Exposed strand backbone, greasy side chains, hydroxyls and arginines make an awkward mix to bind: a partner must cover the nonpolar patches while replacing the water it strips from polar groups. A site on the cupin domain protein of Calidithermus roseus poses this problem to a nanobody. The structures here are modeled, so every effect on binding is a prediction, not a measurement.

Target: MAKQSGVPSPRASGATLTQVMACRLEPGCNEVMTLTYRYLPDLHREAAVQPDGILSRVLHNEGGVRTVIFAFDAGQELTEHTASRPAIVQILSGTGTLKLGADELEARPGTWVYMPAGLVHAIRAESPLILLLTLLPKE

Starting nanobody: EVQLVESGGGLVQAGGSLRLSCVASGIKYIDNEMAWYRQPPGNERDWVATIDGSSTKYADSVKGRFTVSRDNAKNTLYLQMNSLEPEDTATYYCWDEVFEIWGQGTLVTVSS

The predicted pose of the binder on its target:
Amino acid sequence: MAKQSGVPSPRASGATLTQVMACRLEPGCNEVMTLTYRYLPDLHREAAVQPDGILSRVLHNEGGVRTVIFAFDAGQELTEHTASRPAIVQILSGTGTLKLGADELEARPGTWVYMPAGLVHAIRAESPLILLLTLLPKE
Amino acid sequence: EVQLVESGGGLVQAGGSLRLSCVASGIKYIDNEMAWYRQPPGNERDWVATIDGSSTKYADSVKGRFTVSRDNAKNTLYLQMNSLEPEDTATYYCWDEVFEIWGQGTLVTVSS
């Protein structure tokens, strides 16, 4: 049974695109799969630093994965907390300090972190800072 | 620091209405998944309503009576509660799915 996916929703930033993909040809495989991808050409266009605050914006929330972009003004902090899902943090611009468990580590453009569920973490922005958070499925 | 502060609770007679507010500070939300929960006296915290972008969902016990909405300019989540029943008596909490944080709660008491 062949299926065409519907028109992508315009509600989220960027574009949600759906492709109909045939399964790879293996003996006995006759299914047509619908595959959806999300394309954001420039993450820096998805968030802007706000005065005296932290802005967050959900960019993607499908397939068990949630992606959020954060924009911190200088001096803003998310104090120590945990998450129930494992997560990846990527610093896109700016500088700051990451607390990961008992460790304090530099945050700068290109910093990448994997955090297991339950890890106590915090972030303090020292300059205006853009951060991408990806929450992964629970294990 | 990111904080959620609920307000608008109080004492109301059955059949009455209240509007609850949850003001976020330290962050400006756009399209965040947020929710209302409630904890009746002596019971566990129960889900009430969720807003995710423009999409809304409700617990069966409140459908048609409660409406969740938000005002991004005011960084505020709302719960409009109509046709209140004594069973709606609870402390109402705002929940942010991204940070997994709760507000402090606002008490709603519905008298018969």

Numbering runs sequentially along each chain, without an antibody scheme. Initially, the nanobody's CDR1 lies along target residues Ile54 to Arg57, while CDR3 reaches Val68, Phe70, Leu78, Ala83 and Ser84. Each variant edits the best design so far and is compared with it.

## Variant 1: K28P

Lys28 in CDR1 makes backbone hydrogen bonds with the target's Ile54 and Ser56 and rests against Leu55. K28P comes out far behind in the prediction, with no reliable pose. Proline lacks an amide hydrogen and restricts the backbone, which probably disrupts this strand pairing.

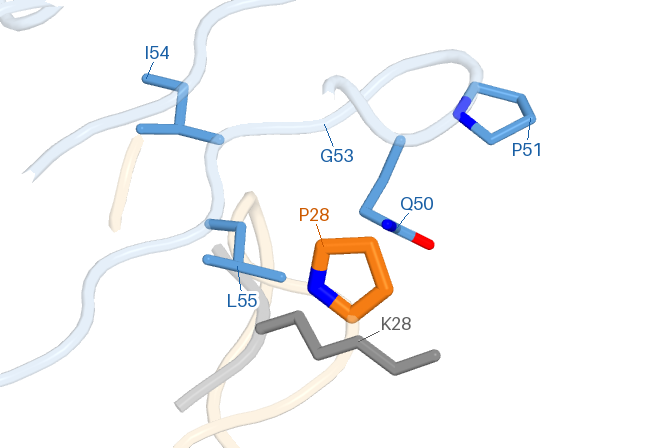
K28P laid onto the earlier pose near Ile54 and Leu55, with the old side chain gray, the new one orange and target residues blue. The close-ups each come from a single predicted structure, whose polar contacts are dashed; a bond that most other predictions lack is treated as absent in the text.

## Variant 2: G53D+E100D

The nanobody's Gly53, in CDR2, has no consistent contact, while Glu100 in CDR3 lies against target Ala83 and hydrogen bonds to Ser84. G53D+E100D leaves the prediction about level, and neither edit is kept. Asp53 grazes target Arg11, Val58 and Asn61, and Asp100 only brushes Thr82. Their separate effects cannot be told apart here.

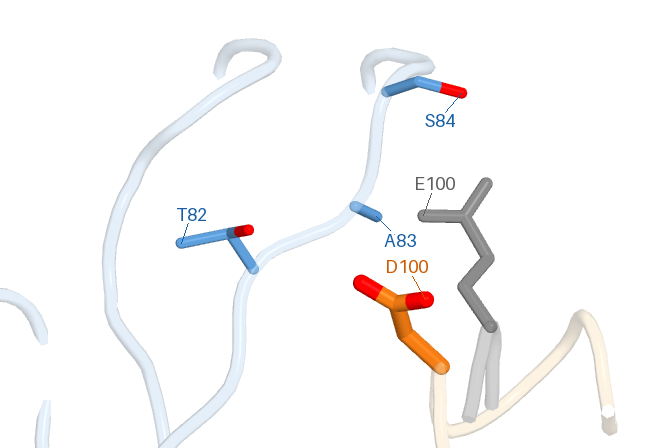
E100D beside target Thr82, Ala83 and Ser84.

## Variant 3: K28I

K28I replaces the lysine that pairs with target Ile54 and Ser56 and touches Leu55. The edit is expected to help and is carried forward. Ile28 preserves the backbone bonds and packs against target Gln50, while the nanobody's Asn32 gains contact with Val58. A beta-branched residue may favor the extended shape that pairing requires.

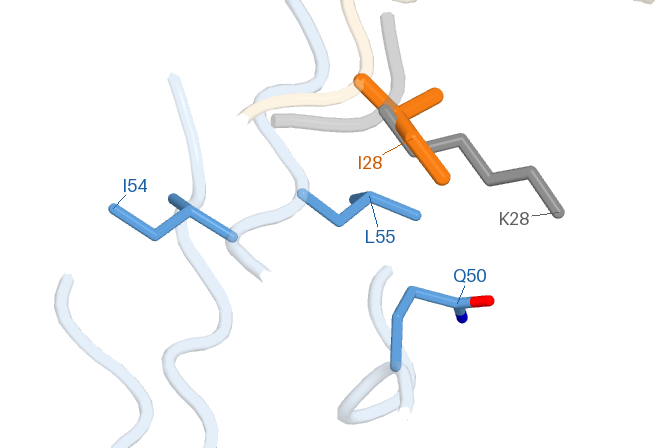
K28I with target Gln50, Ile54 and Leu55.

## Variant 4: I30S

Ile30 in CDR1 covers target Leu55 and Arg57 and pairs its backbone with Ser56 and Val58. I30S comes out behind in the prediction. Serine retains the Ser56 bond and Arg57 contact but loses Leu55 and Val58. Although the nanobody's Ile27 and Ile28 gain contacts, the larger nonpolar side chain seems needed to steady this stretch.

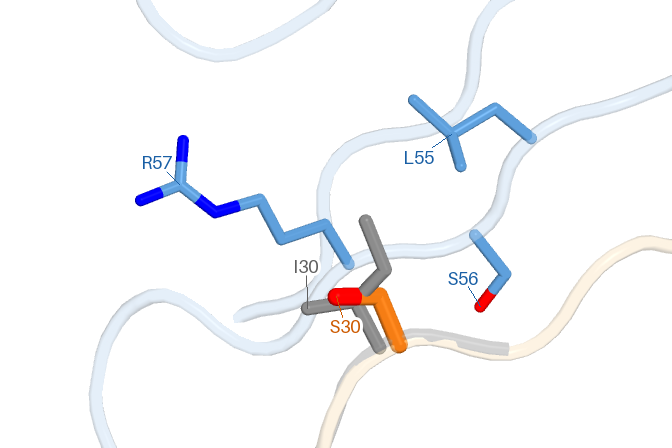
I30S alongside target Leu55, Ser56 and Arg57.

## Variant 5: N32H

Asn32 in CDR1 hydrogen bonds to target Ser56 and sits against Val58. With N32H the design comes out ahead in the prediction and becomes the best design so far. His32 bonds to both the side chain and backbone of Ser56 and packs against Ser56 and Val58, so its ring probably helps by combining polar atoms with a broad face. Elsewhere, the nanobody's Glu33 gains a bond to Asn61, while Asp52 loses a salt bridge to Arg66 and Phe99 loses contact with His81.

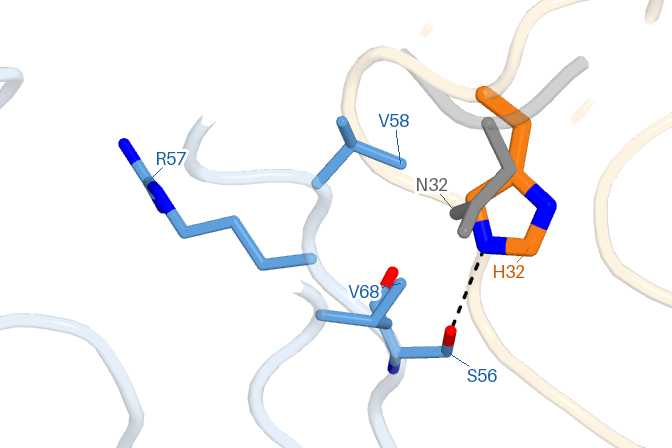
N32H near target Ser56, Arg57, Val58 and Val68.

## Variant 6: I27R

Ile27 in CDR1 nestles against target Ile54 and Ser56. I27R is expected to hurt badly. Arginine only skims Ile54 and Leu78 of the target, suggesting that a long, charged side chain cannot replace compact packing in this largely nonpolar spot.

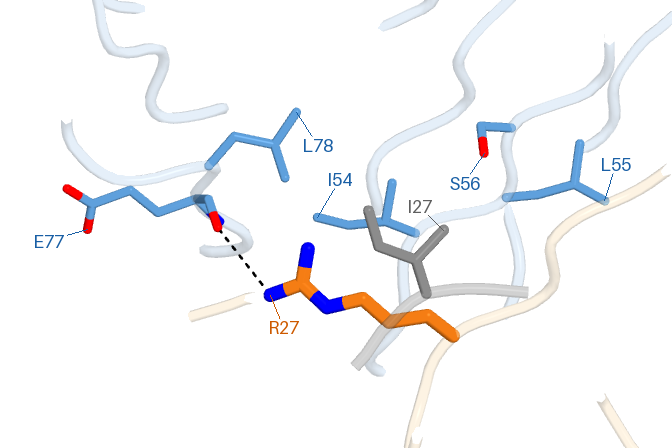
I27R near target Ile54, Ser56 and Leu78.

## Variant 7: D52N

D52N removes the charge from a CDR2 residue that hydrogen bonds to target Asn61. The prediction is essentially unchanged, and Asp52 stays. Asparagine makes a hydrogen bond to the same partner, so the charge appears dispensable.

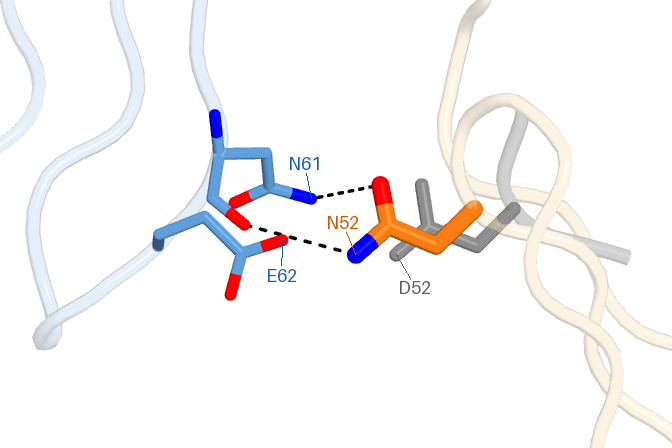
D52N beside target Asn61 and Glu62.

## Variant 8: D52Y

D52Y puts an aromatic ring in place of the same partner of target Asn61. This variant falls behind in the prediction. Tyr52 lies against Val58 and Asn61 without the hydrogen bond, and the nanobody's Glu97 and Val98 gain contacts with Arg66 and Val68, respectively. Together with D52N, this suggests that a small polar residue suits the position better than bulk.

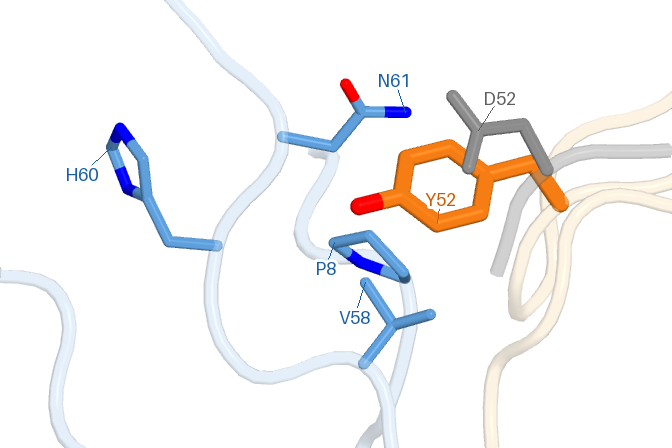
D52Y with target Val58, His60 and Asn61.

## Variant 9: E100Q

Glu100 rests on target Ser84 and hydrogen bonds to its backbone and side chain. The prediction puts E100Q far behind. Gln100 hardly reaches Ser84, and the nanobody's Glu33 loses its bond to Asn61, although Glu97 gains a salt bridge to Arg66. Glutamine matches glutamate in length, so the likely loss is the carboxylate, whose oxygens can both accept hydrogen bonds.

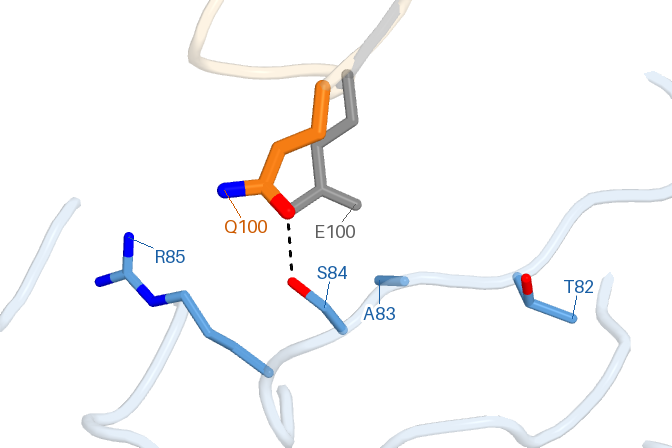
E100Q near target Ala83, Ser84 and Arg85.

## Variant 10: D31P

Asp31 in CDR1 makes only glancing contact with target Val58. D31P is expected to hurt severely, and no dependable pose emerges. That small contact hardly explains the result. More plausibly, proline distorts the backbone between the nanobody's Ile30 and His32, which both bond to the target strand.

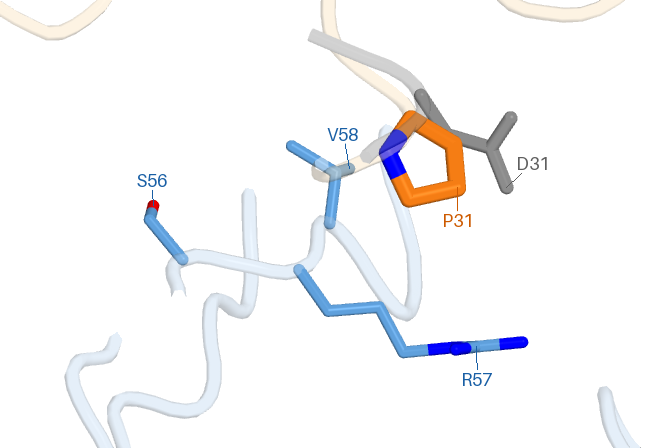
D31P laid onto the earlier pose by target Ser56, Arg57 and Val58.

## Variant 11: E100N

E100N shortens and neutralizes the glutamate that bonds to target Ser84. It comes out behind in the prediction. Asn100 merely brushes Thr82, Ala83 and Ser84, and the nanobody's Glu33 again loses Asn61. New salt bridges from its Asp52 and Glu97 to target arginines apparently cannot make up for the missing bonds.

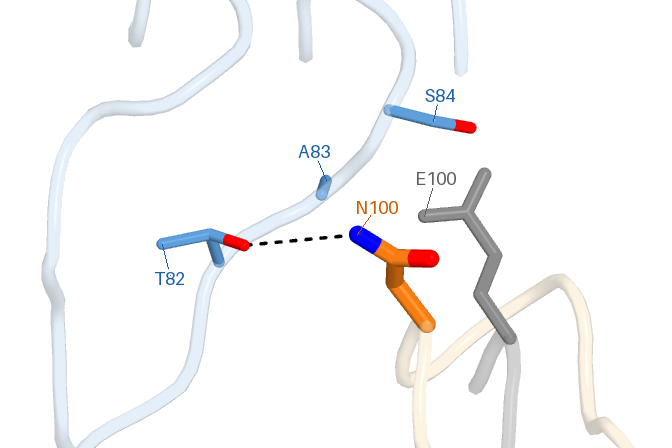
E100N beside target Thr82, Ala83 and Ser84.

## Variant 12: E100D

E100D, now alone, keeps the charge of the residue bonded to target Ser84 but shortens it. The edit is expected to hurt. Asp100 scarcely touches Ser84, though the nanobody's Glu97 and Val98 gain contacts. The position seems to need reach as well as charge. The level result of G53D+E100D came with a second edit and an earlier design, so the two are not directly comparable.

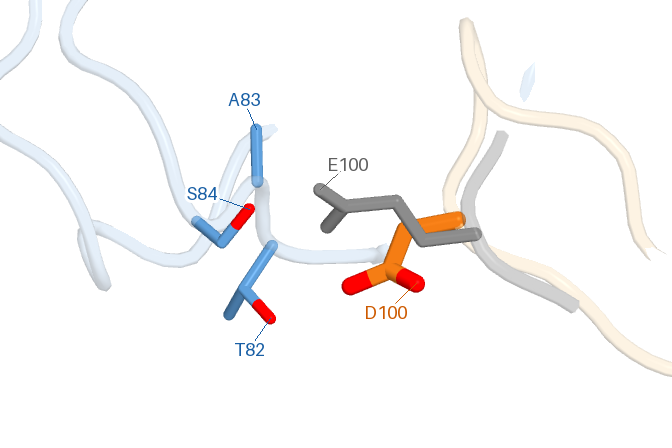
E100D with target Thr82, Ala83 and Ser84.

## Variant 13: F99W

Phe99 in CDR3 packs against target Phe70 and Leu78. F99W ends up behind in the prediction. Tryptophan keeps both contacts and adds His81, so the contacts do not explain the loss. The larger ring may fit less comfortably.

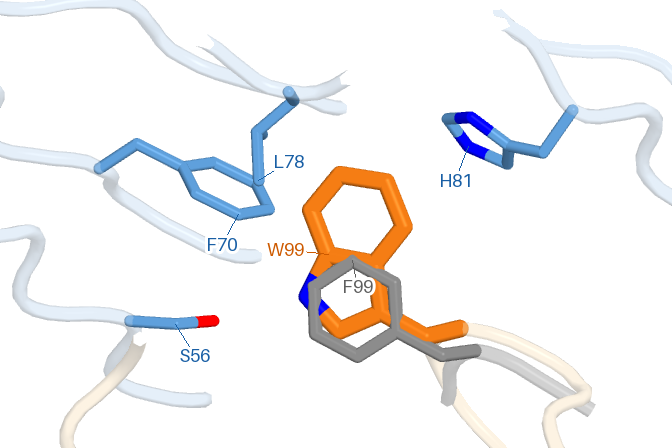
F99W among target Phe70, Leu78 and His81.

## Variant 14: I28S+E97D

Ile28 touches target Gln50 and pairs with Ile54 and Ser56, while Glu97 in CDR3 only grazes Arg66. I28S+E97D comes out ahead in the prediction, and both edits are kept. Ser28 maintains the pairing, hydrogen bonds to Gln50 and contacts Leu55, so beta branching is apparently not essential there. Asp97 settles against Arg66 with a salt bridge and a backbone hydrogen bond. Either set of contacts could account for the gain, and neither edit is tested alone.

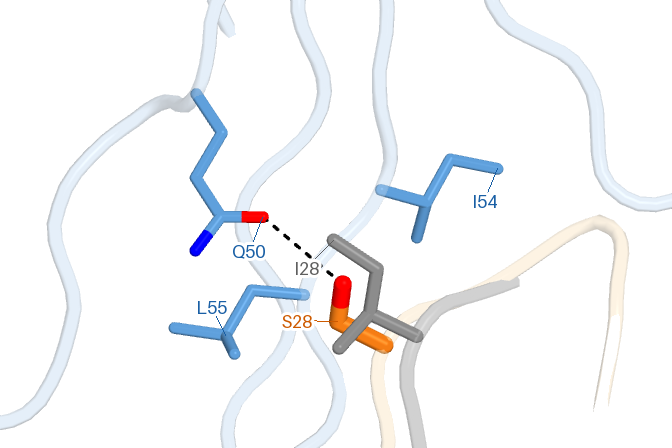
I28S near target Gln50, Ile54 and Leu55.

## Variant 15: D97N+F99V

Asp97 forms its salt bridge with target Arg66, and Phe99 covers Phe70 and Leu78. D97N+F99V is expected to hurt greatly. The pose shifts, Asn97 retains only the backbone bond to Arg66, and Val99 touches only Phe70. The nanobody's Ser28 and Glu33 also lose contacts, while others form elsewhere. Lost charge, lost aromatic surface or both may be responsible.

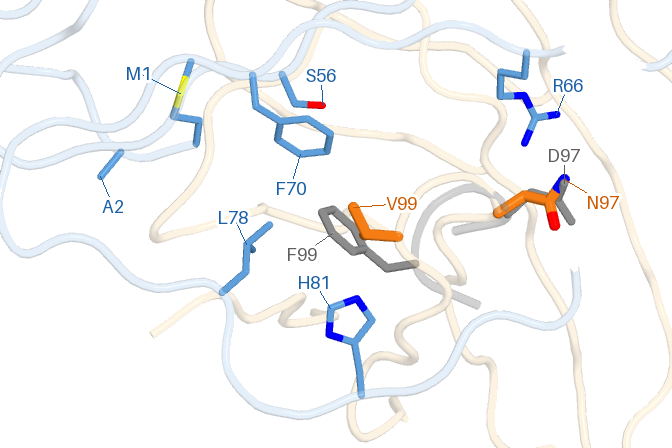
D97N+F99V with target Arg66, Phe70 and Leu78.

## Variant 16: I27T+D97I

Ile27 now packs against target Ile54, Ser56 and Phe70, and Asp97 engages Arg66. In the prediction I27T+D97I trails far behind, without a trustworthy pose. Threonine brings a hydroxyl to a greasy patch, and isoleucine cannot form a salt bridge. Both are plausible causes, but their shares are unknown.

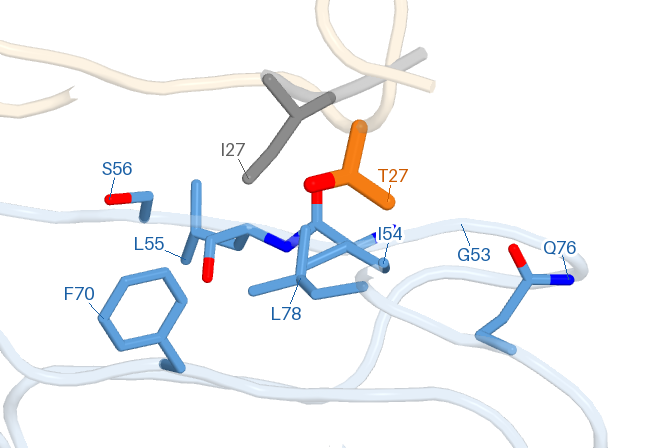
I27T laid onto the earlier pose near target Ile54, Ser56 and Phe70.

## What the target asks of a binder

The best design overall is variant 14, which differs from the start by K28S+N32H+E97D. It comes out far ahead of the start in the prediction, with a confidently modeled interface.

Final nanobody: EVQLVESGGGLVQAGGSLRLSCVASGISYIDHEMAWYRQPPGNERDWVATIDGSSTKYADSVKGRFTVSRDNAKNTLYLQMNSLEPEDTATYYCWDDVFEIWGQGTLVTVSS

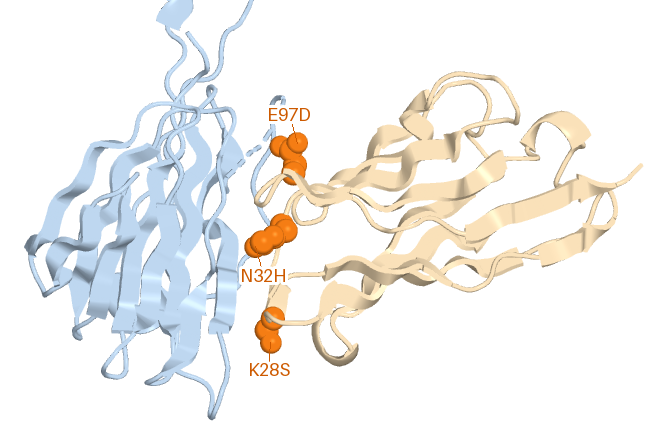
The final complex, with the target pale blue, the nanobody pale orange and the side chains that differ from the start as orange spheres.

The predictions favor a CDR1 that pairs its backbone with target Ile54, Ser56 and Val58, supported by nonpolar Ile27 and Ile30 and by His32 bonding to Ser56. Nanobody position 28 accommodates isoleucine or serine, both of which preserve the pairing and reach Gln50. Position 52 suits a small hydrogen-bonding partner for Asn61, charged or neutral.

In CDR3, they favor Phe99 against target Phe70 and Leu78, and Glu100 for its reach and charge at Ser84. Asp97 opposite Arg66 also looks useful, although it is only ever changed alongside another residue.

They argue against proline at nanobody positions 28 and 31, arginine at 27, serine at 30, extra bulk at 52 or 99, and shortening or neutralizing Glu100.